Mutating a minibinder against a YopX protein domain-containing protein

Target sequence, possibly one domain of the protein: MRIIKFRGKSLNTKMWVYGDLNHRGKRTFIEYEVDCKTIGQFIGKTDKEGTEIYEHDIISVNGKYPKLVKYIDEYACFCLANISDLNKEWMNPWQQISPDWWNDFKREIRVIGNAFDNPELMKEGVNHEYAI

Starting minibinder, 71 residues: GLSRAEIKALVHRAQNVINYAEELVDFVESEARRKEAKETLKQLRAALSGPEPAAPDLIESLIERLTRAMQ

The two are predicted to dock like this:
Amino acid sequence: MRIIKFRGKSLNTKMWVYGDLNHRGKRTFIEYEVDCKTIGQFIGKTDKEGTEIYEHDIISVNGKYPKLVKYIDEYACFCLANISDLNKEWMNPWQQISPDWWNDFKREIRVIGNAFDNPELMKEGVNHEYAI
Amino acid sequence: GLSRAEIKALVHRAQNVINYAEELVDFVESEARRKEAKETLKQLRAALSGPEPAAPDLIESLIERLTRAMQ
């Protein structure tokens, strides 16, 4: 069975809360009211250490190459984009990812942050080596 | 020449090849091919780094070289 669940930052505590997304008019709740811009869905994949990957997460591949995870309406799927490509106006940075990509043991995937907690990772042009 | 849509598709294909090579180049067993792959990867990234992409013929050539080196 496909797991459908979300996260968002509580308006009061600013902590991440996880669970079912509920709407009451324009207000959004995951048990607690959350900042709607921070809402992200679990994408159905985990990193090397079992960390669940959500929309707006930033992942590394083999200690490098930070990629943003986002649902792209035009593709109707979750995509990855190299952070360094996000500001190139002439190109589409979003890459659709095949099952072979996720299942390749040569690719060590790690969640290294997210776009809301780690704005420093959203600054581009840098290749960081991240601990395995 | 190529239409805007054809150029965007070529650039998207180049991005896919770049992503594949960046992730897996260190697993290329031949030292000579690995060095060629790393050099070609650098050139292909540079071809896509400006406000406009490089000439399509150059991008296509770099894709072919990188693909060969990664085999």

The target site consisted mostly of loop residues: N62, K64, Y65, K88, W90 through Q95, D104, K106 and R107. Strands supplied V61, K67 and N82, and helices supplied D85 and W101. All structures and outcomes were computed, and none was measured by experiment. Each step mutated the current lead, meaning the best binder up to that point.

Step 1. The first mutation was N to L at position 16, in helix 1. The starting design could not be placed reliably on the target, so the contacts of N16 were unknown. With leucine, the predicted affinity rose, and this design became the current lead. L16 rested against target Q95, suggesting that nonpolar packing there helped seat the helix.

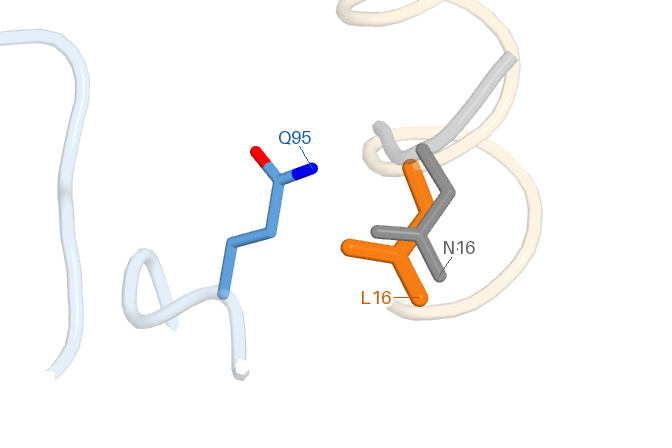
N to L at binder position 16 beside target Q95, with the old side chain gray, the new one orange and the target blue. Throughout, dashed lines are the polar contacts of just the one model drawn; only those that persist from model to model count as bonds in the text.

Step 2. V to A at position 11 shortened a helix 1 side chain that lay against target W90. In terms of predicted binding, this was an improvement over the current lead, and it was kept. A11 still met W90, and its lone methyl group may have accommodated the bulky indole better than branched valine.

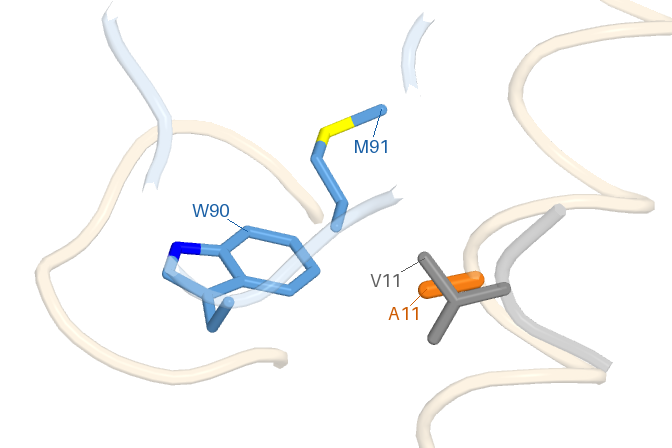
V to A at binder position 11, with target W90 and M91.

Step 3. H to D at position 12 replaced a helix 1 histidine that contacted target N92 and hydrogen-bonded to its backbone. The target was predicted to find this variant a far looser partner, and it was dropped. No reliable complex emerged. Short, charged aspartate probably could replace neither the ring's packing nor its ability to donate a hydrogen bond.

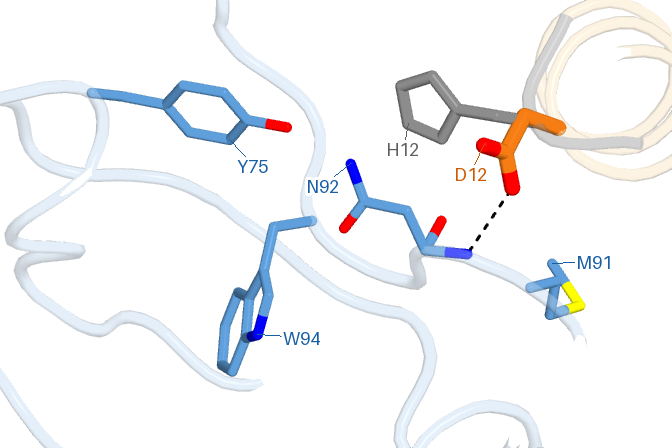
H to D at binder position 12, with target Y75, M91, N92 and W94.

Step 4. Y to H at position 20 altered a helix 1 residue that only grazed target R107. Under this mutation, modelled binding was essentially unaffected, and the current lead stood. H20 also just brushed R107, so neither ring seemed to contribute much. Elsewhere, binder K8 gained contact with target W90.

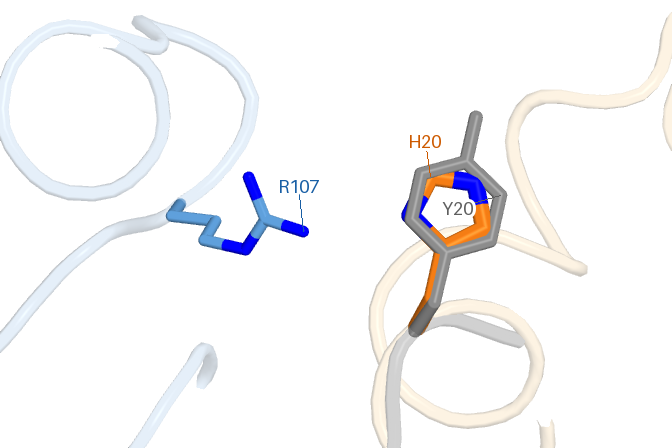
Y to H at binder position 20, near target R107.

Step 5. F to D at position 27 removed a helix 1 ring that leaned on target K106. With aspartate, the predicted affinity fell sharply, so F27 stayed. The variant could not be placed with confidence. Although an acid might pair with lysine, the result suggested that covering the hydrocarbon stem of K106 mattered more.

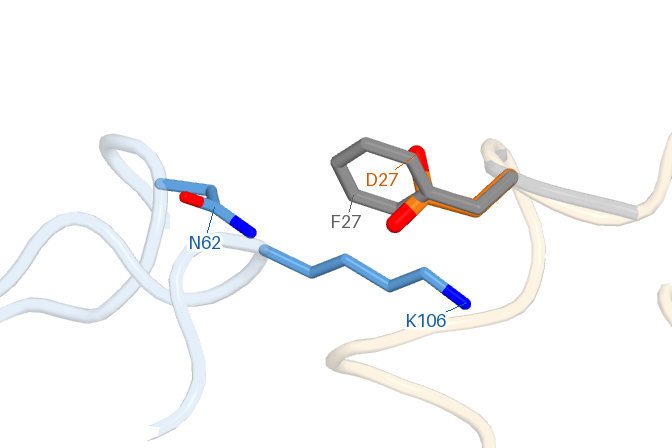
F to D at binder position 27, overlaid on the earlier design's pose, with target N62 and K106.

Step 6. Q to M at position 15 changed a helix 1 residue that hydrogen-bonded to target D85 and touched target M91. For computed binding, this was a gain over the current lead, and it was carried forward. M15 lay against target M91 and P93, while binder K8 also reached M91. Broader hydrophobic contact apparently outweighed the lost hydrogen bond.

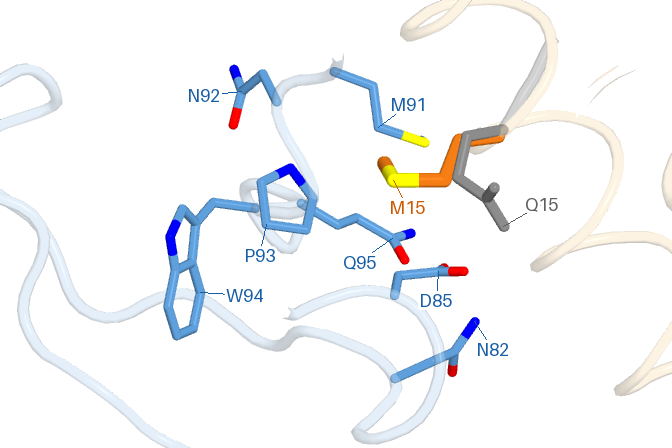
Q to M at binder position 15, with target residues including D85, M91 and P93.

Step 7. H to Q at position 12 replaced the histidine that packed against target N92 and bonded to its backbone. With glutamine built in, the binder was a looser predicted partner, and the mutation was discarded. Q12 only skimmed target N92 and W94. Despite new contacts at binder N19 and E23, binder K8, M15 and L16 lost packing against target M91, P93 and Q95, respectively. Histidine seemed to help align the helix with this loop.

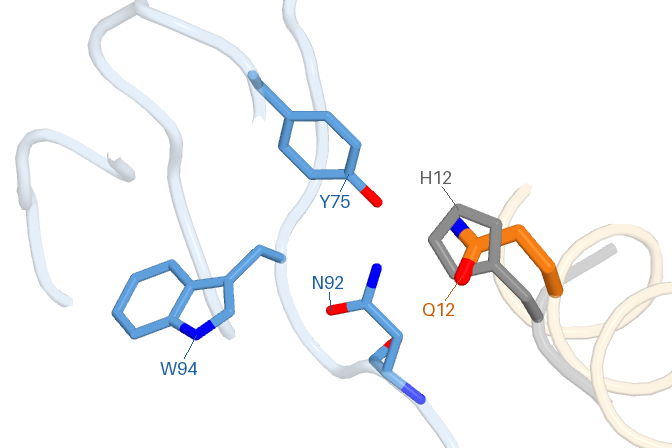
H to Q at binder position 12, with target Y75, N92 and W94.

Step 8. K to R at position 8 exchanged a helix 1 lysine that rested on target M91 and N92. Under this mutation, predicted binding was about the same, and K8 remained. R8 kept the M91 contact and hydrogen-bonded to the backbone of target E89 and W90. Those bonds may only have repaid the cost of displacing water and fixing a flexible side chain.

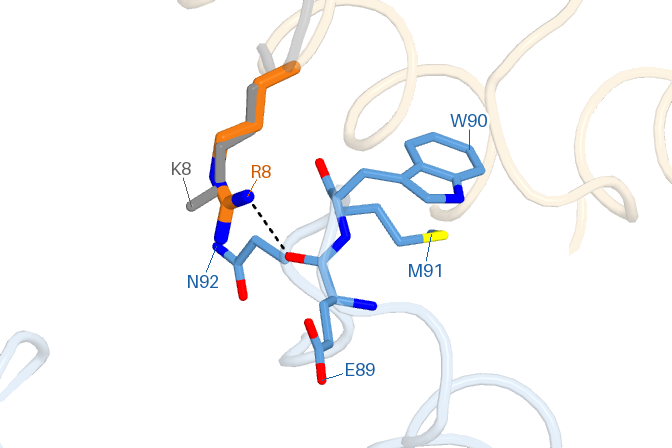
K to R at binder position 8, with target E89 through N92.

Step 9. E to M at position 23 replaced a helix 1 glutamate that formed salt bridges with target K67 and R107. It also contacted target V61 and W101, hydrogen-bonded to W101 and made a backbone hydrogen bond to target N62. With methionine, the computed affinity dropped steeply, and E23 was retained. No dependable binding arrangement was found, probably because a neutral thioether could not satisfy the charged and polar groups around the carboxylate.

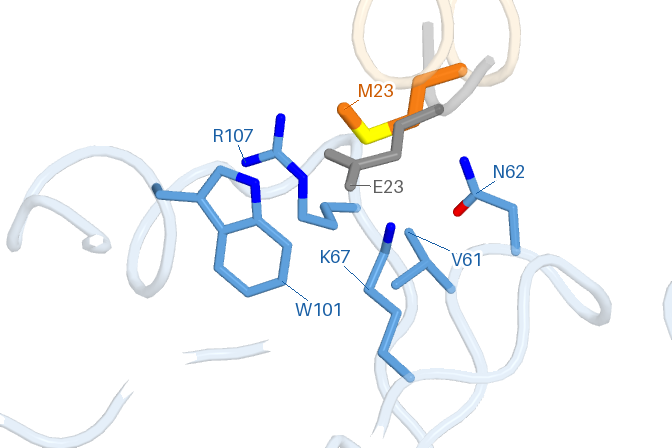
E to M at binder position 23, with target V61, N62, K67, W101 and R107.

Step 10. E to L at position 52 changed a binder loop residue at the fringe of target W90. In predicted binding, this was neither a gain nor a loss, and it was not adopted. L52 hardly reached W90 either, so its hydrophobic surface probably went unused.

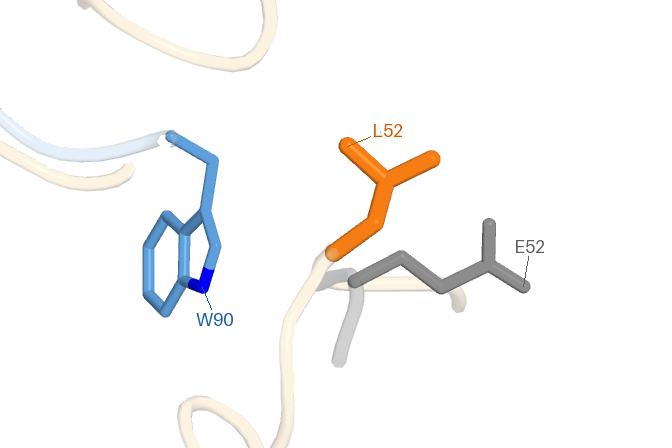
E to L at binder position 52, near target W90.

Step 11. L to N at position 16 restored the starting residue where leucine had lain against target Q95. The target was expected to find this design a looser partner, so L16 stayed. N16 hydrogen-bonded to Q95, and binder M15 and N19 gained contacts with target D85 and Q95. However, binder K8, H12 and M15 lost packing along target M91 to P93, suggesting that the polar contact came with a poorer overall fit.

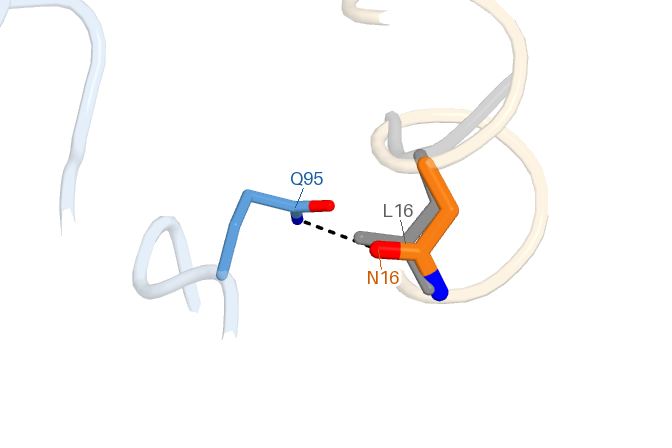
L to N at binder position 16, beside target Q95.

Step 12. N to L at position 19 removed a helix 1 amide that hydrogen-bonded to target N82 and Q95. Under this mutation, modelled binding was worse, and the current lead was unchanged. L19 touched Q95 but made neither bond, and binder K8 lost contact with target M91. This position appeared to need a polar side chain.

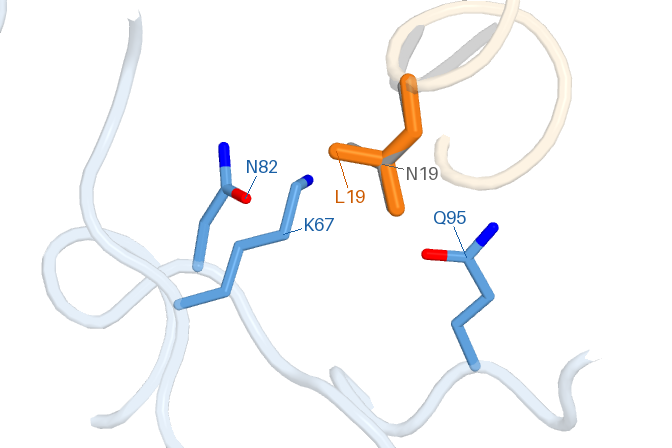
N to L at binder position 19, with target K67, N82 and Q95.

Step 13. P to I at position 51 replaced a loop proline in marginal contact with target W90. With isoleucine, the predicted affinity stayed about where it was, and P51 was kept. I51 made a backbone hydrogen bond to W90, an interaction that probably did not require this particular side chain.

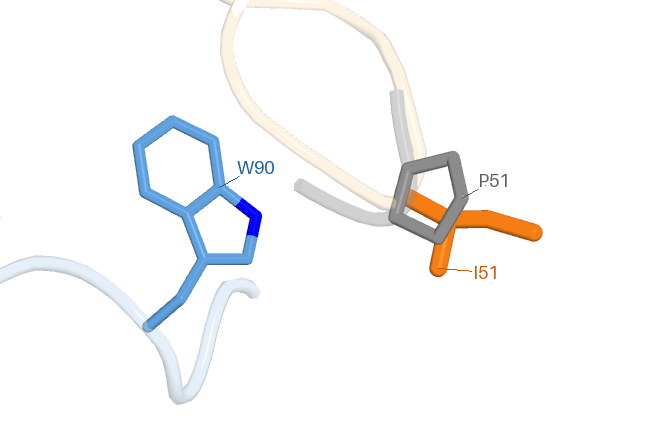
P to I at binder position 51, near target W90.

Step 14. Three helix 1 mutations came together: E to L at position 23, D to N at position 26 and F to A at position 27. E23 had held the polar network around target K67, W101 and R107, D26 had grazed target K64, and F27 had covered target K106. In terms of predicted binding, the set was a large step backward and was rejected. The binder had no reliable placement. No mutation was isolated, although steps 5 and 9 made the losses of F27 and E23 plausible causes.

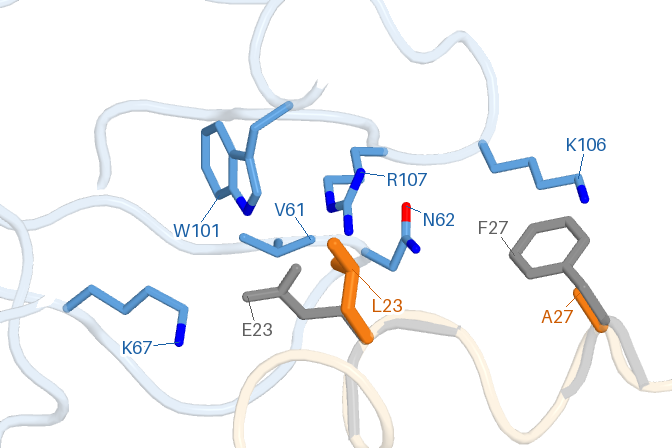
E to L at binder position 23 and F to A at position 27, overlaid on the earlier design's pose, with target residues including K67, W101, K106 and R107.

Step 15. E to F at position 22 changed a helix 1 glutamate lying against target Y65. With this ring built in, the target was predicted to find an essentially unchanged partner, and the mutation was set aside. F22 contacted target K64, Y65 and the terminal residues Y130, A131 and I132, while binder K38 also met I132. The added contacts did not explain the flat result.

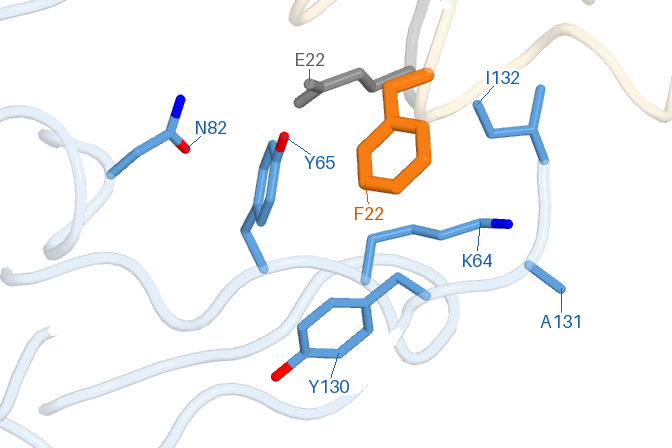
E to F at binder position 22, with target K64, Y65, N82 and Y130 through I132.

Step 16. This step combined Y to E at position 20, E to D at position 22 and, in helix 2, R to E at position 45. Y20 had brushed target R107, E22 had rested on target Y65, and R45 had formed a salt bridge with target D85. Under these mutations, computed binding was better, and all three entered the current lead. E20 remained peripheral to R107, D22 contacted target K64 and Y65, and E45 traded the salt bridge for a hydrogen bond to Y65. Added negative charge may have suited this lysine- and arginine-bearing site, but no single mutation could be credited.

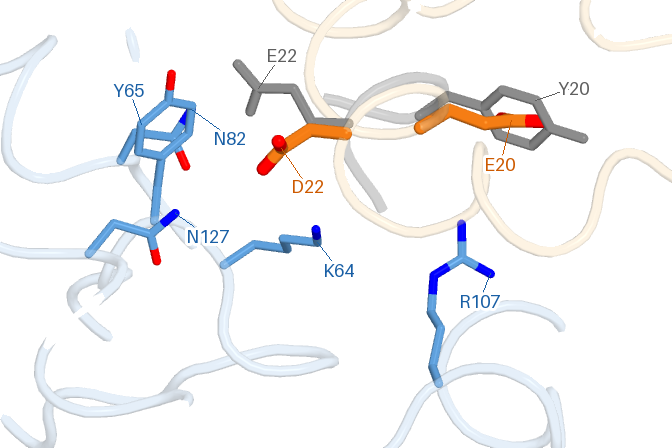
E to D at binder position 22 and Y to E at position 20, with target residues including K64, Y65 and R107.

Step 17. H to F at position 12 was combined with M to I at position 15 and D to R at position 22. H12 had engaged target N92, M15 had lain across target M91, P93 and Q95, and D22 had touched target K64 and Y65. With these mutations, the predicted affinity fell, and none was kept. F12 made only glancing contacts, and I15 retained just M91. R22 met target Y65 and N82 and formed a salt bridge with target D85. Binder E23 and L48 gained packing, but binder K8 lost some, and binder L48 and P51 lost backbone hydrogen bonds. A poorer fit along the target loop was a plausible cause, though the mutations could not be separated.

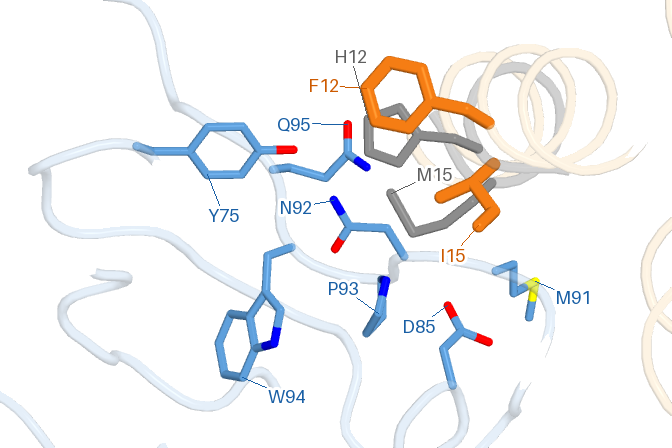
M to I at binder position 15 and H to F at position 12, with target Y75, D85 and M91 through Q95.

The best design overall came from step 16: GLSRAEIKALAHRAMLVINEADELVDFVESEARRKEAKETLKQLEAALSGPEPAAPDLIESLIERLTRAMQ

It carried A11, M15, L16, E20, D22 and E45 in place of the starting residues. Its predicted binding was far better than that of the start, and its interface was modelled with confidence.

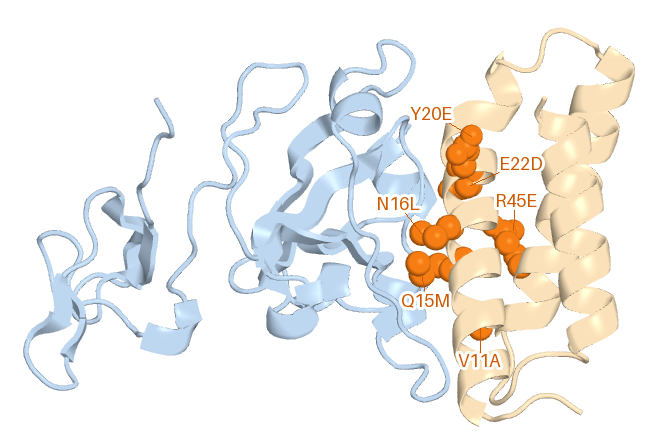
The final complex, with the target pale blue, the binder pale orange and the side chains that differ from the start as orange spheres.

The predictions favored an interface carried by binder helix 1. Along the target loop from W90 to Q95, they preferred small alanine at position 11, histidine at 12, flexible, nonpolar methionine at 15, leucine at 16 and a hydrogen-bonding amide at 19. Farther along, they favored glutamate at 23 for target K67, W101 and R107, and phenylalanine at 27 for target K106. Acidic residues at 20, 22 and 45 were supported only as a group. Binder L48, P51 and P53 completed the contacts around target W90.

The predictions argued most strongly against aspartate at 12 or 27 and a nonpolar residue at 23, and also against glutamine at 12, asparagine at 16 and leucine at 19. Single mutations at 8, 20, 22, 51 and 52 made little predicted difference, even when they added contacts. The favored binder combined hydrophobic packing along the target loop with intact polar interactions at H12, N19 and E23.